Biochemist: The target is DhaS, the dihydroxyacetone kinase transcriptional activator from Bacillota, and the binder is a 70-residue minibinder.

Target: MADSNITKKALAEVMKNLLCTMPFSKISVSDICEACGMNRKSFYYHFKDKYDLVNWIFYTEFFETACSHPFENGWDFMQGICDYFYANHSFYRKAFEISGQNSFRDYFREMLEPILLQYSAEMFHSENPPEFFITFISDAYIISIIRWLSTKNCIEPTIYVQQLRSCSEICIRNVSGNAGSCL

Starting design: GENSENSKFINLIIKFFSKFISKLGNTKRSKKLLKILKKYAKKFIKARFISEQIKLMREMTRALKKVLFS

Here is the predicted structure of the unmutated complex.
Amino acid sequence: MADSNITKKALAEVMKNLLCTMPFSKISVSDICEACGMNRKSFYYHFKDKYDLVNWIFYTEFFETACSHPFENGWDFMQGICDYFYANHSFYRKAFEISGQNSFRDYFREMLEPILLQYSAEMFHSENPPEFFITFISDAYIISIIRWLSTKNCIEPTIYVQQLRSCSEICIRNVSGNAGSCL
Amino acid sequence: GENSENSKFINLIIKFFSKFISKLGNTKRSKKLLKILKKYAKKFIKARFISEQIKLMREMTRALKKVLFS
Repeated sequence: MADSNITKKALAEVMKNLLCTMPFSKISVSDICEACGMNRKSFYYHFKDKYDLVNWIFYTEFFETACSHPFENGWDFMQGICDYFYANHSFYRKAFEISGQNSFRDYFREMLEPILLQYSAEMFHSENPPEFFITFISDAYIISIIRWLSTKNCIEPTIYVQQLRSCSEICIRNVSGNAGSCL
Repeated sequence: GENSENSKFINLIIKFFSKFISKLGNTKRSKKLLKILKKYAKKFIKARFISEQIKLMREMTRALKKVLFS
């Protein structure tokens, strides 16, 4: 209810501050709770673990916006997500470094692939791109985004997404099998 | 609450896939895809944590791929 979201947002704010100043592996649920002034029972009522909390930050700050004002197409989605990562890149640079099961990287992969699958005909100008292509391009986008956010000279997201789109265009030509059917 | 958050996540999934499915028209494939979405929508309602939603998303994606690439 309203109190539940207030508690989740307080935990999220603490996690953002902690992750920006220390490694994720060094952050305990106890650290988060002490900074919030709550007990661990209250934390575990809302989140399975600290990974769940990081993933919830992404969900509430990005996906809630997407649900309220949905993107028109797949490249608008890619622009929106890259704009969001860029605006919050100090946090997401650290979040993408999280390792192990239920990492943010795994969460983002599980979210991104069905979206690319949904928009594949429009984004890749192909009615039936091969399954391997969808898996390949999903993995390529994830690693490229991680590198982009980690680079000292992180380029402006409009330019970055244009580069992704241009590279995808080169890949698509061989998948479509016909230059005239860029649908 | 948590049910409200699950409803928002389900709506996001539905919005992302409904445009794609409508373009397929009323086909055998589009009916199979809708059935998969309805099955997983019910499971997403019961998920308490984001980690559970991630697992369901992966399972749903695998099921969608089988229909799309069969």

How does it sit?

Structural biologist: The binder's first helix lies against target Y59, F63 and the stretch from P114 to Y119. A loop meets target Y45 through K48, and the third helix runs from target D52 past Y107 toward P129. All structures and outcomes here are model predictions, plausible but never measured.

Biochemist: Binder E5 and S51 make backbone hydrogen bonds to target Y59 and D52, respectively. Does E5V with S51G improve or worsen binding?

Structural biologist: Neither; the prediction looks neutral, so the parent sequence stays. Both bonds survive, probably because they use the backbone, and V5 adds contact with target Y59.

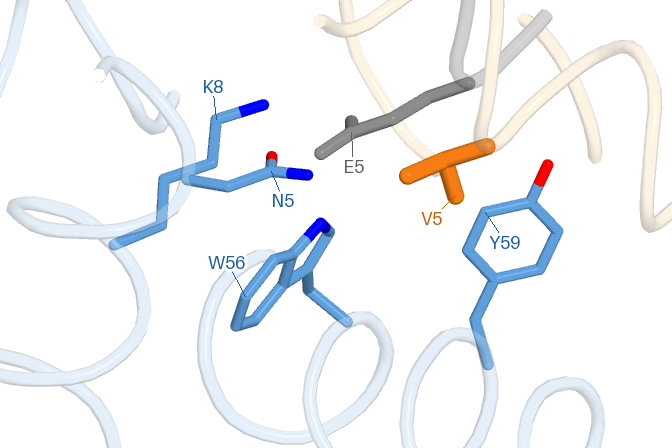
E5V near target W56 and Y59, with the old side chain gray, the new one orange and target residues blue. Here and below, any dashes link polar atoms that lie close in one sampled model; some don't hold up in repeat predictions, and the text doesn't count them.

Biochemist: Binder F16 rests on target I115, Q118 and Y119. Would you expect F16V to loosen the hold?

Structural biologist: No, the modelled hold tightens, and this becomes the parent sequence. Valine still meets target Q118 and Y119, while binder I13 picks up target I115. Less bulk may let the helix settle closer.

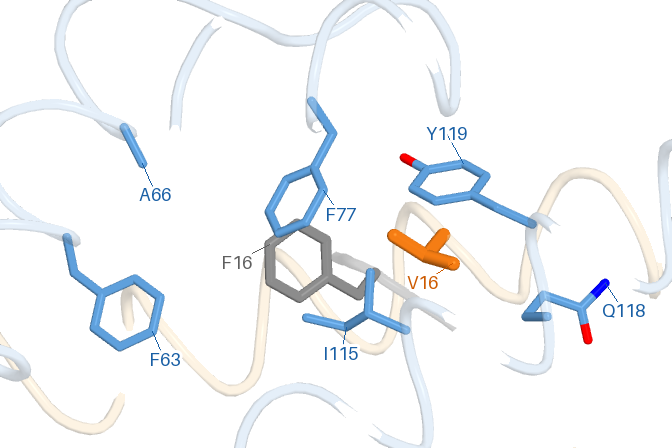
F16V beside target I115, Q118 and Y119.

Biochemist: Binder S51 only grazes target K48 and D52. Does S51D reduce the hold?

Structural biologist: Yes, the predicted hold is reduced, and no reliable pose emerges. The new carboxylate may repel target D52.

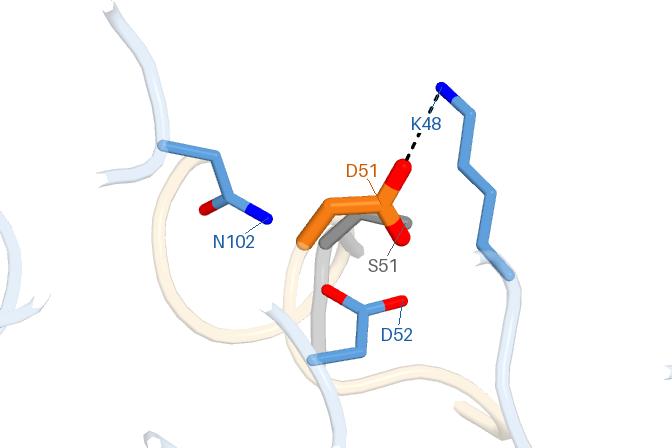
S51D beside target K48 and D52.

Biochemist: Binder F17 lies against target P114 and Q118. Does F17L make a stronger or weaker binder?

Structural biologist: Much weaker, by prediction, with no convincing placement. This shallow-looking contact may need a broad aromatic face that leucine lacks.

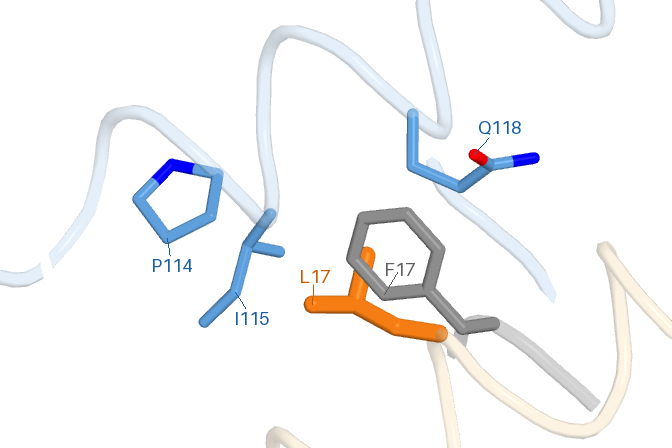
F17L laid onto the parent's pose, near target P114, I115 and Q118.

Biochemist: Binder I54 touches target Y107 and E110, and binder T61 touches target E113. Up, down or flat for I54Y with T61M?

Structural biologist: Far down in the prediction, with the pose uncertain. Both replacements are larger and might crowd the third helix, but I can't single out either.

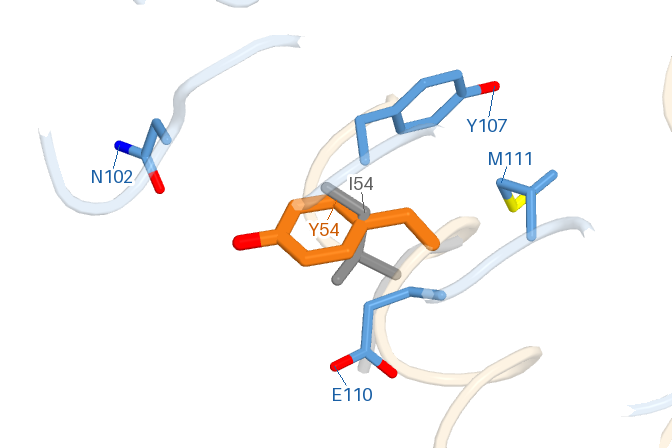
I54Y laid onto the parent's pose, near target Y107, E110 and M111.

Biochemist: Binder I50 nestles among target D52, N55, W56, Y59 and Y107, and binder Q53 meets target Y59. Does I50F with Q53F help or hurt?

Structural biologist: It is predicted to hurt badly, leaving no trustworthy pose. Two added rings may overfill an already snug site.

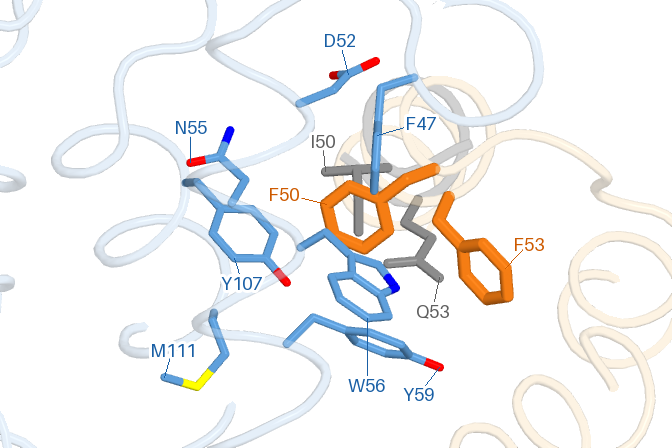
I50F and Q53F near target W56, Y59 and Y107.

Biochemist: Binder L12 contacts target F63 and F77, and binder F17 contacts target P114 and Q118. Would L12F with F17W loosen the hold?

Structural biologist: No, the computed hold tightens, and both enter the parent sequence. F12 extends to target F71 and I115, apparently filling a hydrophobic pocket. W17 lies on target L117 and Q118 and hydrogen-bonds to the P114 backbone, which phenylalanine's ring cannot do. Either or both could explain the gain.

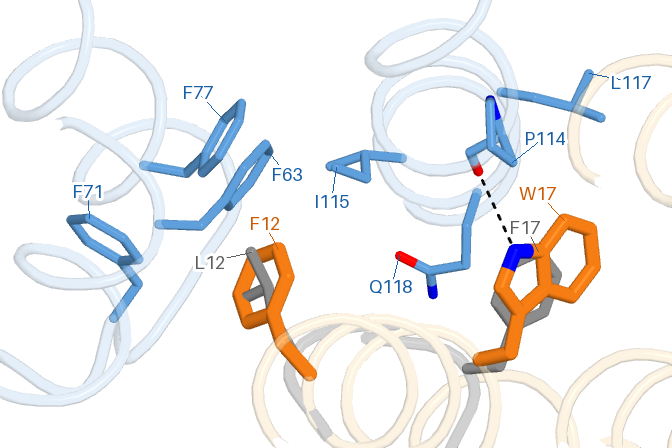
L12F and F17W among target F63, F71, F77, P114 and Q118.

Biochemist: Binder F12 occupies that pocket, and binder I13 touches target I115. Does F12L with I13E reduce the hold?

Structural biologist: Yes, the predicted hold drops sharply, and the binder shifts. L12 keeps only target F63, and E13 lands against target M111. A poorly filled pocket and a charge in greasy surroundings are both plausible causes.

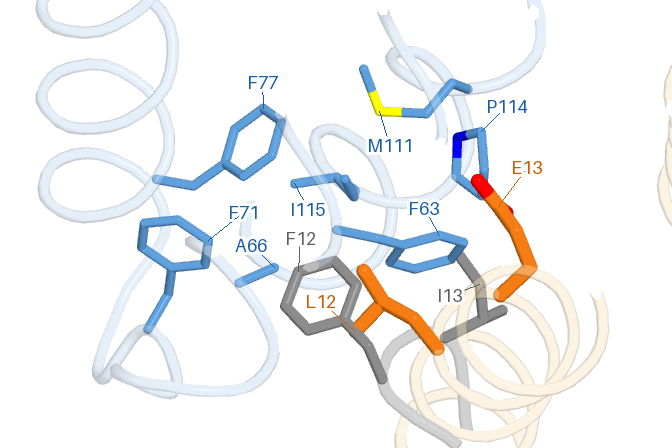
F12L and I13E near target F63, M111 and I115.

Biochemist: Binder F44 leans on target Y59, and binder L68 on target L117 and P129. Stronger or weaker with F44W and L68D?

Structural biologist: Far weaker in the model, which finds no dependable pose. Aspartate suits that nonpolar patch poorly, though tryptophan's bulk could also matter.

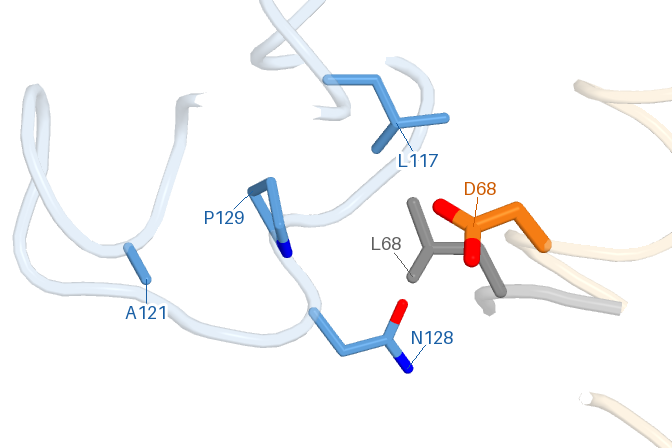
L68D near target L117, A121 and P129.

Biochemist: Binder K19 just brushes target E72. Up, down or flat for K19A?

Structural biologist: Down, as predicted binding goes. The pose moves, leaving alanine marginally near target Q118. Lysine's charge may help position the helix, though its faint contact hardly explains the loss.

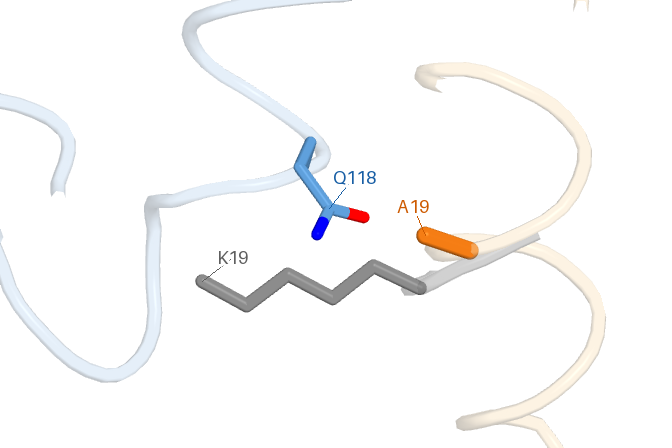
K19A near target Q118, with the parent laid onto the new pose.

Biochemist: Binder S7 has no consistent target contact, and binder F20 rests on target Q118. Does S7T with F20Y improve or worsen binding?

Structural biologist: It improves predicted binding, and both carry forward. Y20 keeps target Q118 and adds a hydrogen bond to the target's E127 backbone, while T7 still has no steady partner. That suggests the new hydroxyl helps, but neither substitution appears alone.

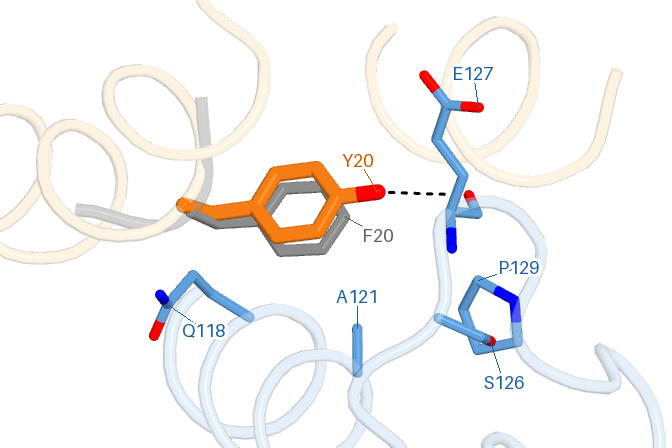
F20Y near target Q118, A121 and E127.

Biochemist: Binder K19 now hydrogen-bonds to the backbone of target E72 and forms a salt bridge with target E122. Would K19R loosen the hold?

Structural biologist: Yes, it loosens in the model. The binder shifts, and arginine trades both contacts for a hydrogen bond to target Y119. Positive charge alone seems insufficient; lysine's shape may matter too.

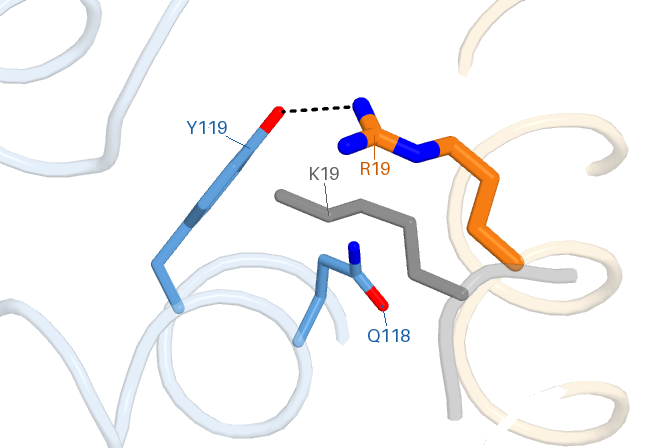
K19R near target Q118 and Y119, with the parent laid onto the new pose.

Biochemist: Binder F69 covers target L117, P129, E131 and I134. Does F69L reduce the hold?

Structural biologist: No, the predicted hold is about the same, and the parent sequence stands. Leucine keeps only target P129 and E131, so the ring's extra reach seems dispensable.

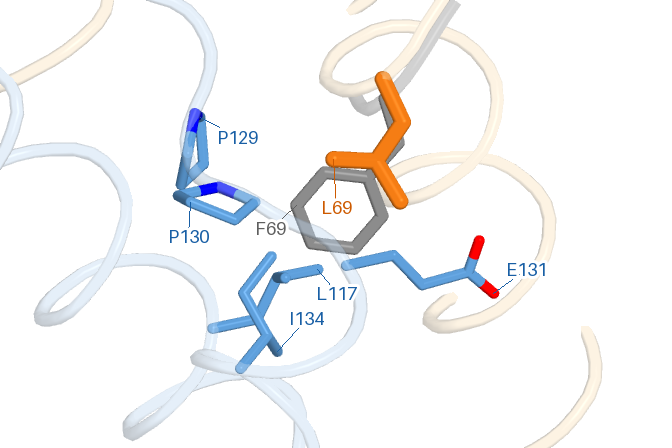
F69L near target L117, P129, E131 and I134.

Biochemist: Binder R48 lies against target Y45 and hydrogen-bonds to its backbone. Stronger or weaker with R48I?

Structural biologist: Much weaker, the model predicts. Isoleucine finds no lasting contact, and the pose moves. Arginine's length and hydrogen-bond donors probably anchor the loop.

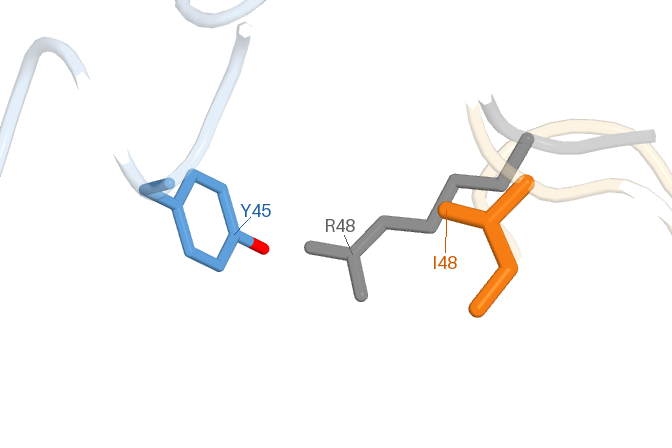
R48I beside target Y45.

Biochemist: Binder K8 touches target C67, and binder K19 engages target E72 and E122. Up, down or flat for K8I with K19Y?

Structural biologist: Steeply down in the prediction. In a shifted pose, I8 meets target F63 and E64, and Y19 meets target Q118. Losing K19 is suspect, given its other replacements, but I8 may contribute.

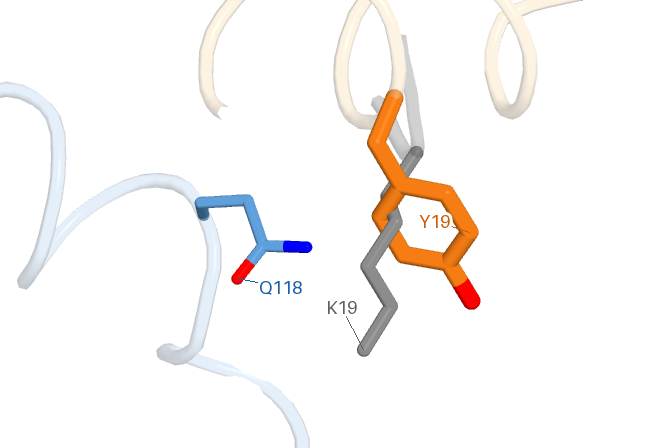
K19Y near target Q118, with the parent laid onto the new pose.

Biochemist: Starting from that same contact with target C67, does binder K8M improve or worsen binding?

Structural biologist: It improves computed binding and joins the parent sequence. Methionine lies across target Y59, F63 and E64, with a backbone hydrogen bond to Y59. A flexible, uncharged chain probably suits those aromatic rings better.

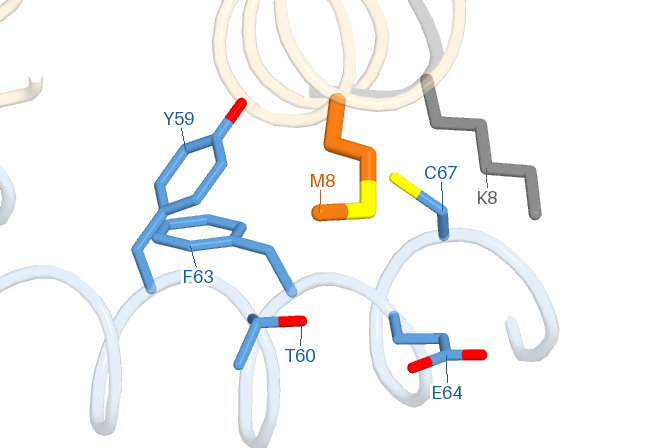
K8M near target Y59, F63, E64 and C67.

Biochemist: Binder M8 holds that patch, and binder V16 touches target Q118 and Y119. Would M8K with V16F loosen the hold?

Structural biologist: Yes, the predicted hold loosens. Binder K8 falls back to target C67, and F16 adds target F71 to no net benefit. Both undo substitutions that individually improved the prediction.

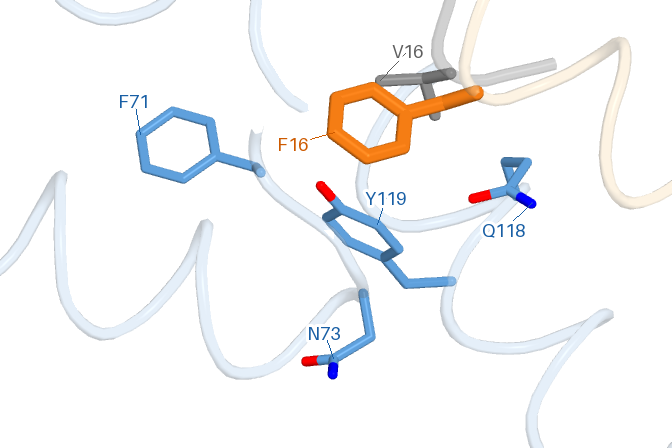
V16F near target F71, Q118 and Y119.

Biochemist: Which design comes out best overall?

Structural biologist: The one carrying S7T, K8M, L12F, F16V, F17W and F20Y. It is predicted to bind far better than the start, with a confidently modelled interface.

Final design: GENSENTMFINFIIKVWSKYISKLGNTKRSKKLLKILKKYAKKFIKARFISEQIKLMREMTRALKKVLFS

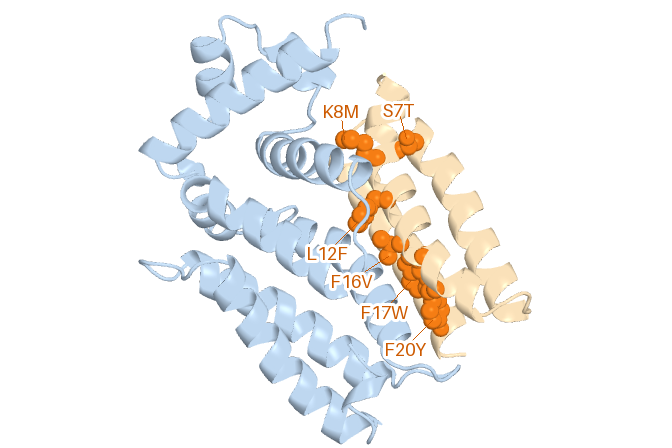
The final complex, with the target pale blue, the binder pale orange and side chains that differ from the start as orange spheres.

Biochemist: So what does this target want from a binder?

Structural biologist: The predictions favor a first helix with methionine at 8 against target Y59 and F63, phenylalanine at 12 in the pocket by target F71 and F77, and a hydrophobic residue at 13. Near target Q118, they favor compact valine at 16 and aromatics at 17 and 20, with tryptophan and tyrosine in the best design. Binder K19 and R48 are worth keeping. On the third helix, binder I50, I54 and L68 supply nonpolar contact, while R58 and K65 pair with target E110 and E113. Binder positions 5 and 69 show some tolerance.

They disfavor aspartate at binder position 51 and leucine at 17. With less certainty, since those substitutions come in pairs, they also warn against acids at 13 or 68 and extra bulk at 44, 50, 53, 54 or 61.